# Mutating a minibinder against an archaeal PIN domain-containing protein

Target, an archaeal PIN domain-containing protein (possibly a single domain of it): MRSARLGFEALVDVGIVVLAHFRNPAREYAARLLMEALTLKRRILIPVNTYLGAYVIMTRYLKLRRDRVAKALLKTLSLESPAFYGNLPKAVAEKALASASELNISSWDGYLIELAKTLGINKIYTIDEELAKKVRDIEIENPIPRKVMEEYHQYIRERM

Starting binder: MTELERVLNADKVRFTKAERIALGRRFAAVLADLASVGPDDPEGSRRFAQELLDKFIAEVLASND

All structures and binding outcomes here were predicted computationally, and none was measured.

## 1. L31→E

With L31→E in binder helix 2, the modelled interaction got much weaker. The leucine had rested against target A31, and the glutamate variant could not be placed reliably on the target. Burying a charge in a nonpolar contact was probably too costly.

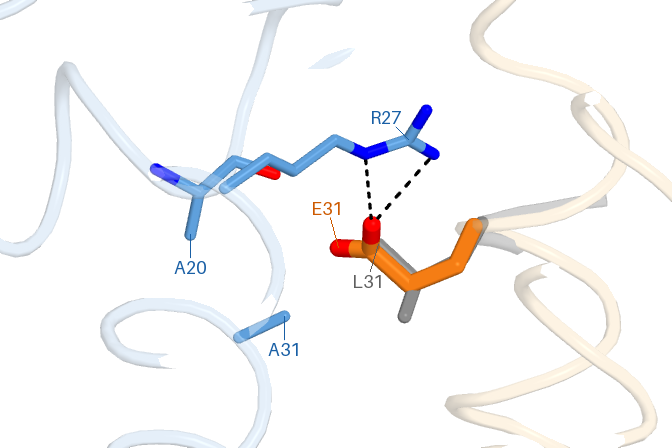
L31→E near target A20, R27 and A31, with the old side chain gray, the new one orange and target residues blue. In every panel, a dashed line is a polar contact in that particular model; only those that persist from model to model count as bonds in the text.

## 2. A10→N

A10→N, in the loop after binder helix 1, scored about level with the starting design. Asparagine kept the contact with target F8 and the backbone hydrogen bond to target R43. It gave up target G7 for packing and another hydrogen bond with R43, apparently an even trade.

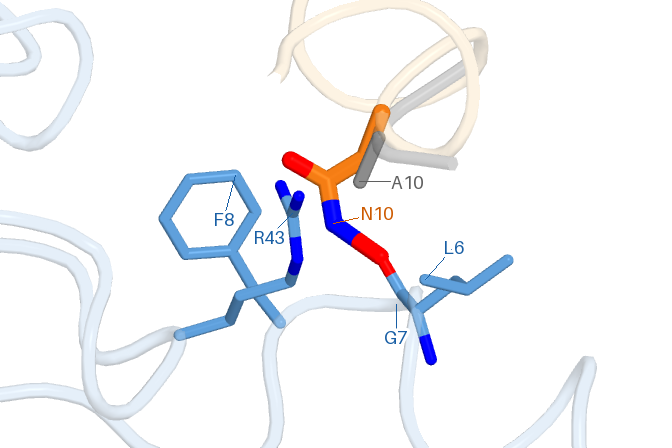
A10→N beside target L6, G7, F8 and R43.

## 3. E3→Q

The helix 1 mutation E3→Q left the modelled interaction essentially unchanged. Glutamine still touched target Y85 and hydrogen-bonded to the backbone of G86, but no longer to N87. Binder R6 also lost its bonds to the target backbone, suggesting that this polar network was partly dispensable.

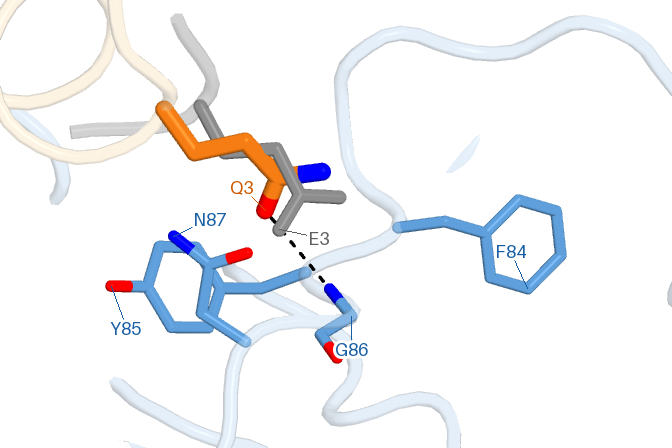
E3→Q beside target F84, Y85, G86 and N87.

## 4. V30→W/V60→E

V30→W/V60→E scored below the starting design. In helix 2, tryptophan kept valine's contact with target K75 and also reached L79, while the new glutamate in helix 3 formed a salt bridge with target K41. Elsewhere, binder E3 and R6 lost hydrogen bonds to the target backbone. Similar losses were tolerated in variant 3, so the cause remained unclear.

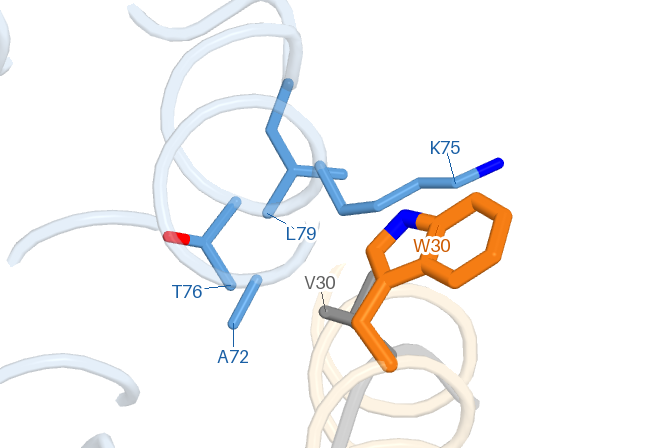
V30→W among target A72, K75, T76 and L79.

## 5. E3→N/R20→S

Combining E3→N/R20→S made no real difference to the modelled interaction. The shorter asparagine lost its hold on target Y85, G86 and N87. In helix 2, serine replaced arginine's packing against target T39 with a hydrogen bond to its backbone. Neither original side chain looked essential, although opposing effects could have cancelled.

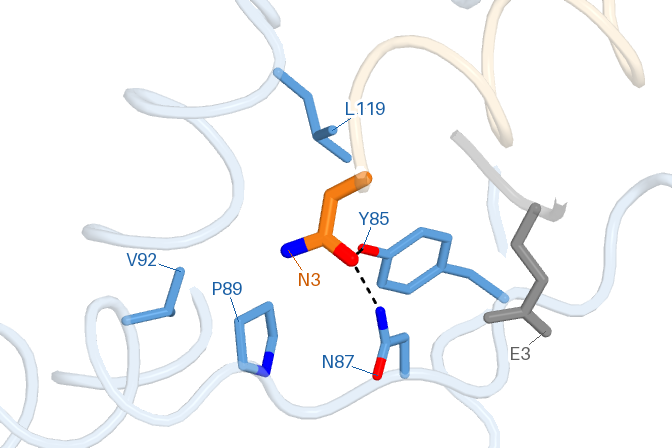
E3→N near target Y85, N87 and P89, with the old binder overlaid on the new pose.

## 6. G24→A

G24→A in helix 2 strengthened the modelled interaction, and this variant became the current lead. Glycine had only grazed target M35 and T39, whereas alanine's methyl group packed against M35. It plausibly filled a small hydrophobic gap, and alanine also favors a helix more than glycine does. Contacts shifted along binder helix 1 too, with V7 and L8 reaching target L6.

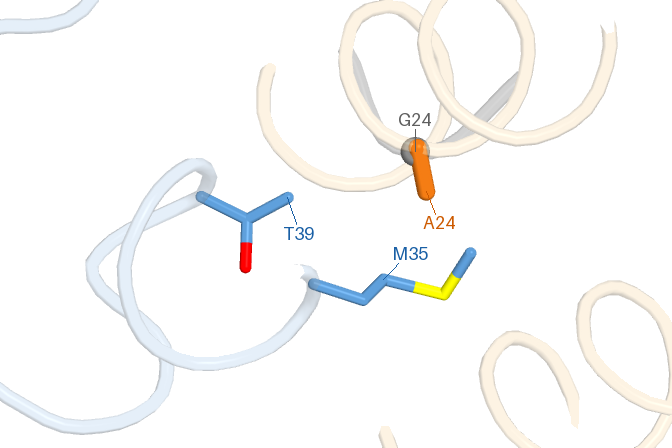
G24→A beside target M35 and T39.

## 7. A10→P/R26→Q

A10→P/R26→Q scored above the current lead, and both mutations were carried forward. Binder A10 had been touching target F8 and P82; proline instead lay against target L6, G7 and R43, with a backbone hydrogen bond to R43. In helix 2, glutamine kept arginine's contact with target L79. Binder E3 and R6 also regained bonds to the target backbone. Proline may have stiffened the loop in a useful shape, but neither mutation was tested alone.

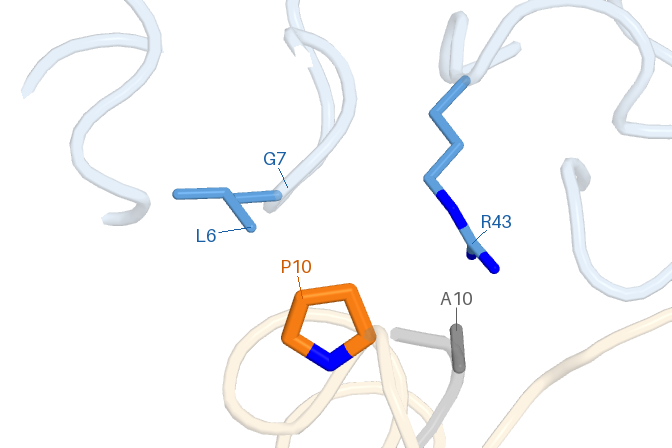
A10→P near target L6, G7 and R43, with the old binder overlaid on the new pose.

## 8. L31→D/D41→N

L31→D/D41→N fell far below the current lead. No dependable complex was predicted, where previously binder L31 had packed against target A31 and loop residue D41 had formed a salt bridge with target R23. The result echoed variant 1, pointing to the acid at position 31, though neutralizing D41 may have contributed.

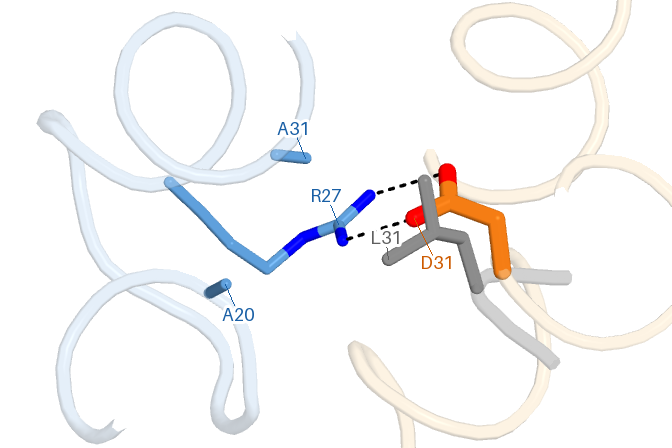
L31→D near target A20, R27 and A31.

## 9. R20→V

The modelled interaction held steady with R20→V. Valine packed against target T39 just as arginine had, suggesting that this contact needed neither a long side chain nor a positive charge.

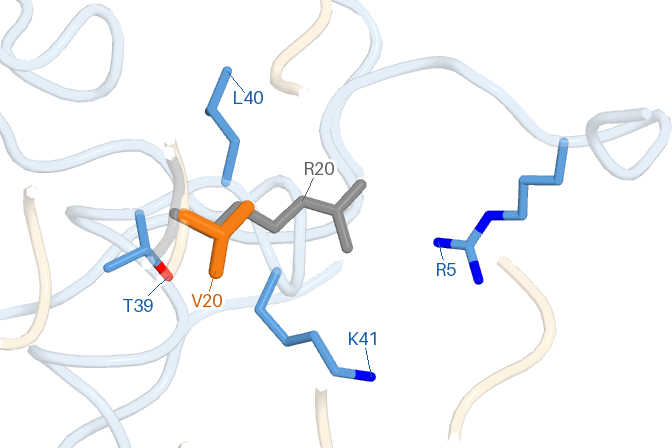
R20→V near target R5, T39, L40 and K41.

## 10. E3→T/D65→L

E3→T/D65→L made the modelled interaction much weaker. Threonine stayed against target Y85 but lost the hydrogen bonds to G86 and N87, while the binder's last residue had no stable target contact in either form. The contacts did not explain so large a drop, since variant 5 had shed the same bonds without penalty.

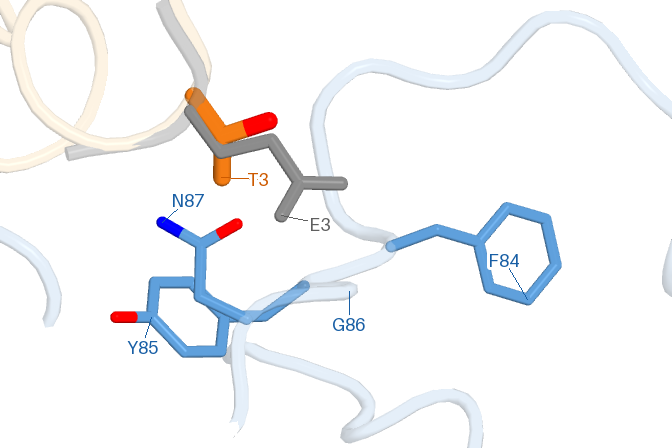
E3→T beside target F84, Y85, G86 and N87.

## 11. L52→Q

L52→Q in helix 3 scored below the current lead. Leucine had nestled against A31, R32 and M35 on a target helix, and glutamine only skimmed that surface. Its polar amide was probably a poor substitute for a branched hydrocarbon.

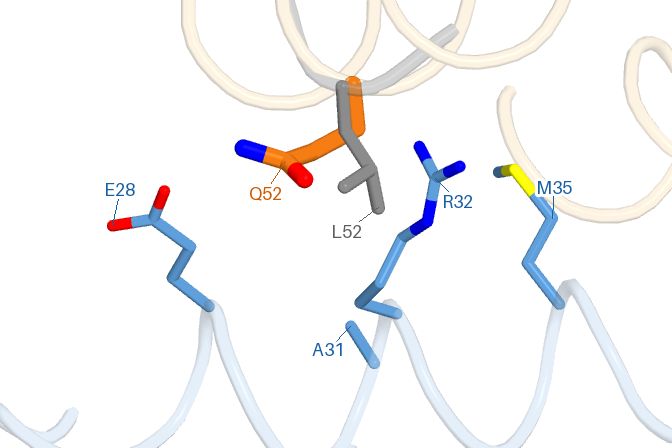
L52→Q facing target E28, A31, R32 and M35.

## 12. L52→N

With L52→N, the modelled interaction weakened sharply. Asparagine likewise failed to pack against target A31, R32 and M35. Being polar and also shorter than glutamine, it may have left this patch even less well covered.

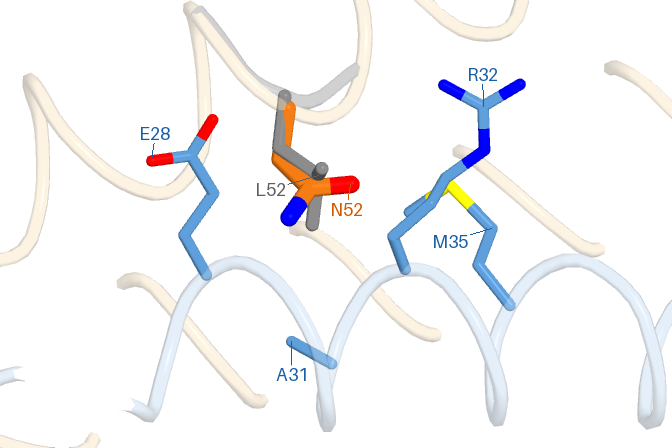
L52→N facing target E28, A31, R32 and M35.

## 13. L34→A

L34→A, in the loop between binder helices 2 and 3, scored on a par with the current lead. Leucine's packing against target H21, R27 and A72 dwindled to glancing contact, while binder V37 picked up target L64. The large side chain seemed to contribute little overall.

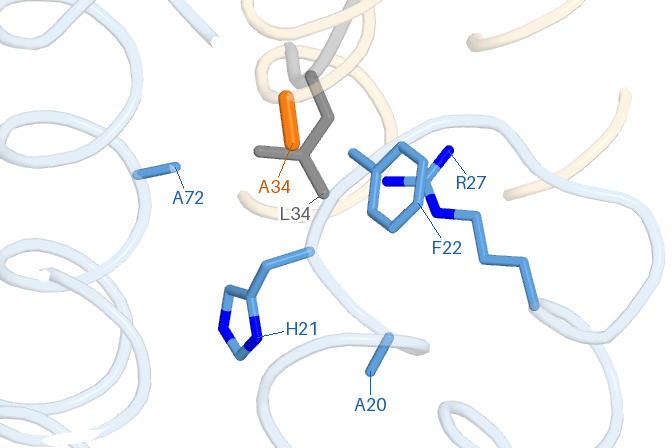
L34→A among target H21, F22, R27 and A72.

## 14. R6→Q/F56→I

The modelled interaction got weaker with R6→Q/F56→I. In helix 1, glutamine lost arginine's hydrogen bonds to the backbone of target P82 and F84. In helix 3, phenylalanine had spanned target M35, E36, T39 and K41, but isoleucine reached only M35. Earlier variants had tolerated losing the R6 bonds, which made the missing ring the likelier cause without proving it.

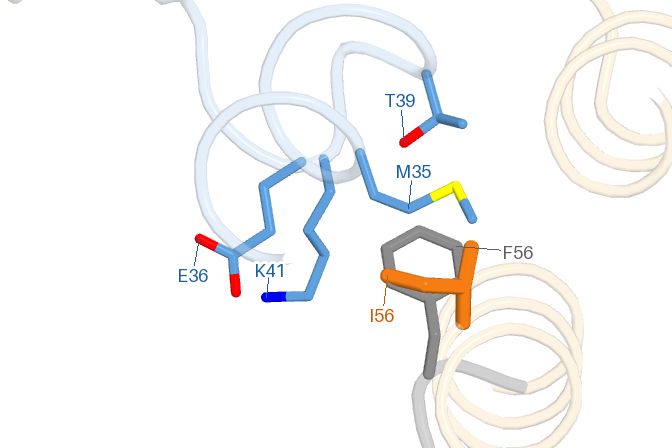
F56→I beside target M35, E36, T39 and K41.

## 15. A35→P

A35→P scored far above the current lead and was kept. Alanine, in the loop after helix 2, had made no lasting target contact. Proline packed among target F22, L64, R68 and V69, and its backbone hydrogen-bonded to that of target R23. Its neighbors adjusted as well: binder D33 switched its salt bridge from target K75 to R68, and binder V30 gained target A72. The ring probably both supplied a nonpolar surface for this largely hydrophobic patch and restrained the loop.

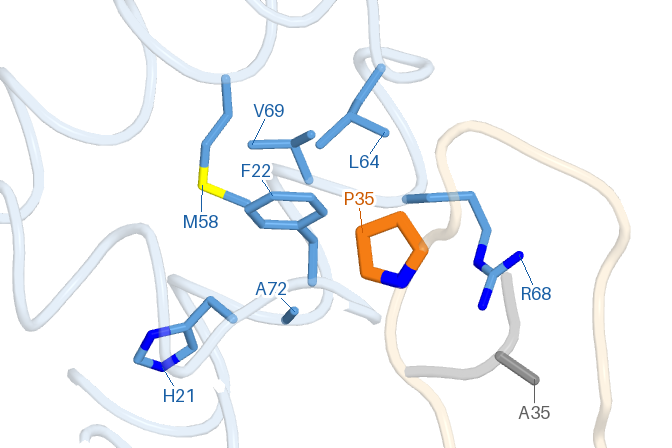
A35→P among target F22, L64, R68 and V69, with the old binder overlaid on the new pose.

## 16. L34→I/E59→Y

L34→I/E59→Y roughly tied with the current lead. Isoleucine preserved leucine's contacts with target H21, F22 and R68. In helix 3, tyrosine packed against target E36 and K41, removing both a salt bridge to target R32 and a likely repulsion from E36. Those changes may have offset each other.

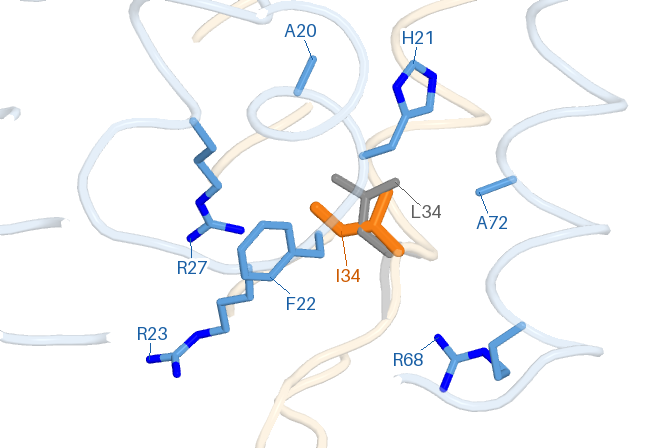
L34→I among target H21, F22, R23 and R68.

## 17. S45→Q

After S45→Q in helix 3, the modelled interaction was about as strong as before. Serine had only brushed target R23 and R27, and the longer glutamine packed against R23. That extra contact brought no evident benefit.

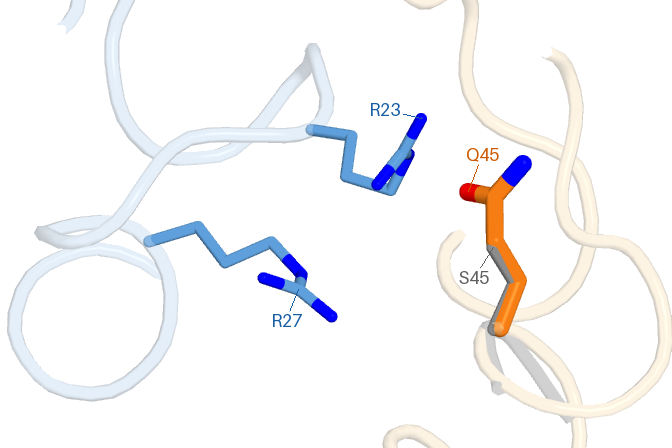
S45→Q near target R23 and R27.

## 18. E59→D

E59→D also scored about the same as the current lead. The shorter acid drew away from both the attraction of target R32 and the like charge of E36, leaving just a faint contact with target K41. As in variant 16, the loss and the relief may have balanced.

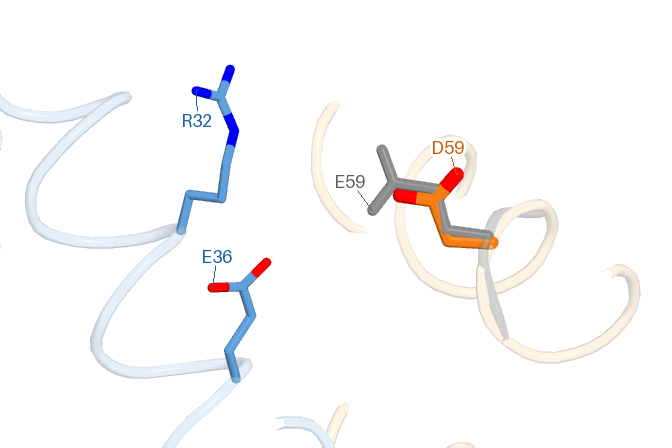
E59→D near target R32 and E36.

## The best design and what the target favors

Variant 15 was the best overall, carrying A10→P/G24→A/R26→Q/A35→P. It scored far above the starting design, and its interface was predicted with confidence.

Final binder: MTELERVLNPDKVRFTKAERIALARQFAAVLADLPSVGPDDPEGSRRFAQELLDKFIAEVLASND

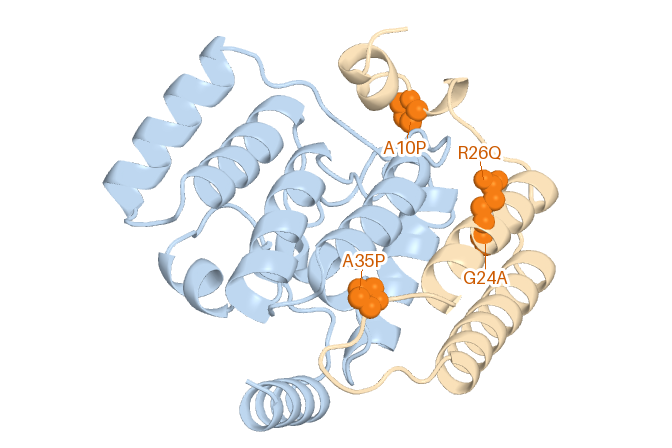
The final complex, with the target pale blue, the binder pale orange and the mutated side chains as orange spheres.

The predictions favored a hydrophobic binder face over the target helix bearing A31, M35 and T39. That meant leucines at binder positions 31 and 52, alanine rather than glycine at 24, and probably an aromatic ring at 56. Binder F27 also packed broadly here, and V7 covered a separate patch around target F8 and Y85, but neither was mutated.

In the binder's loops, the predictions strongly favored proline at 35, against target F22, L64, R68 and V69. Proline at 10 and glutamine at 26 were favored as a pair. Binder positions 20, 34, 45 and 59 accepted the replacements tried, and position 3 tolerated either amide.

The predictions argued against an acid at binder position 31 or a polar amide at 52, and against the pairs V30→W/V60→E, E3→T/D65→L and R6→Q/F56→I. An extra hydrogen bond or salt bridge did not reliably help. Every predicted gain included a compact nonpolar residue that made new packing contacts and limited backbone flexibility.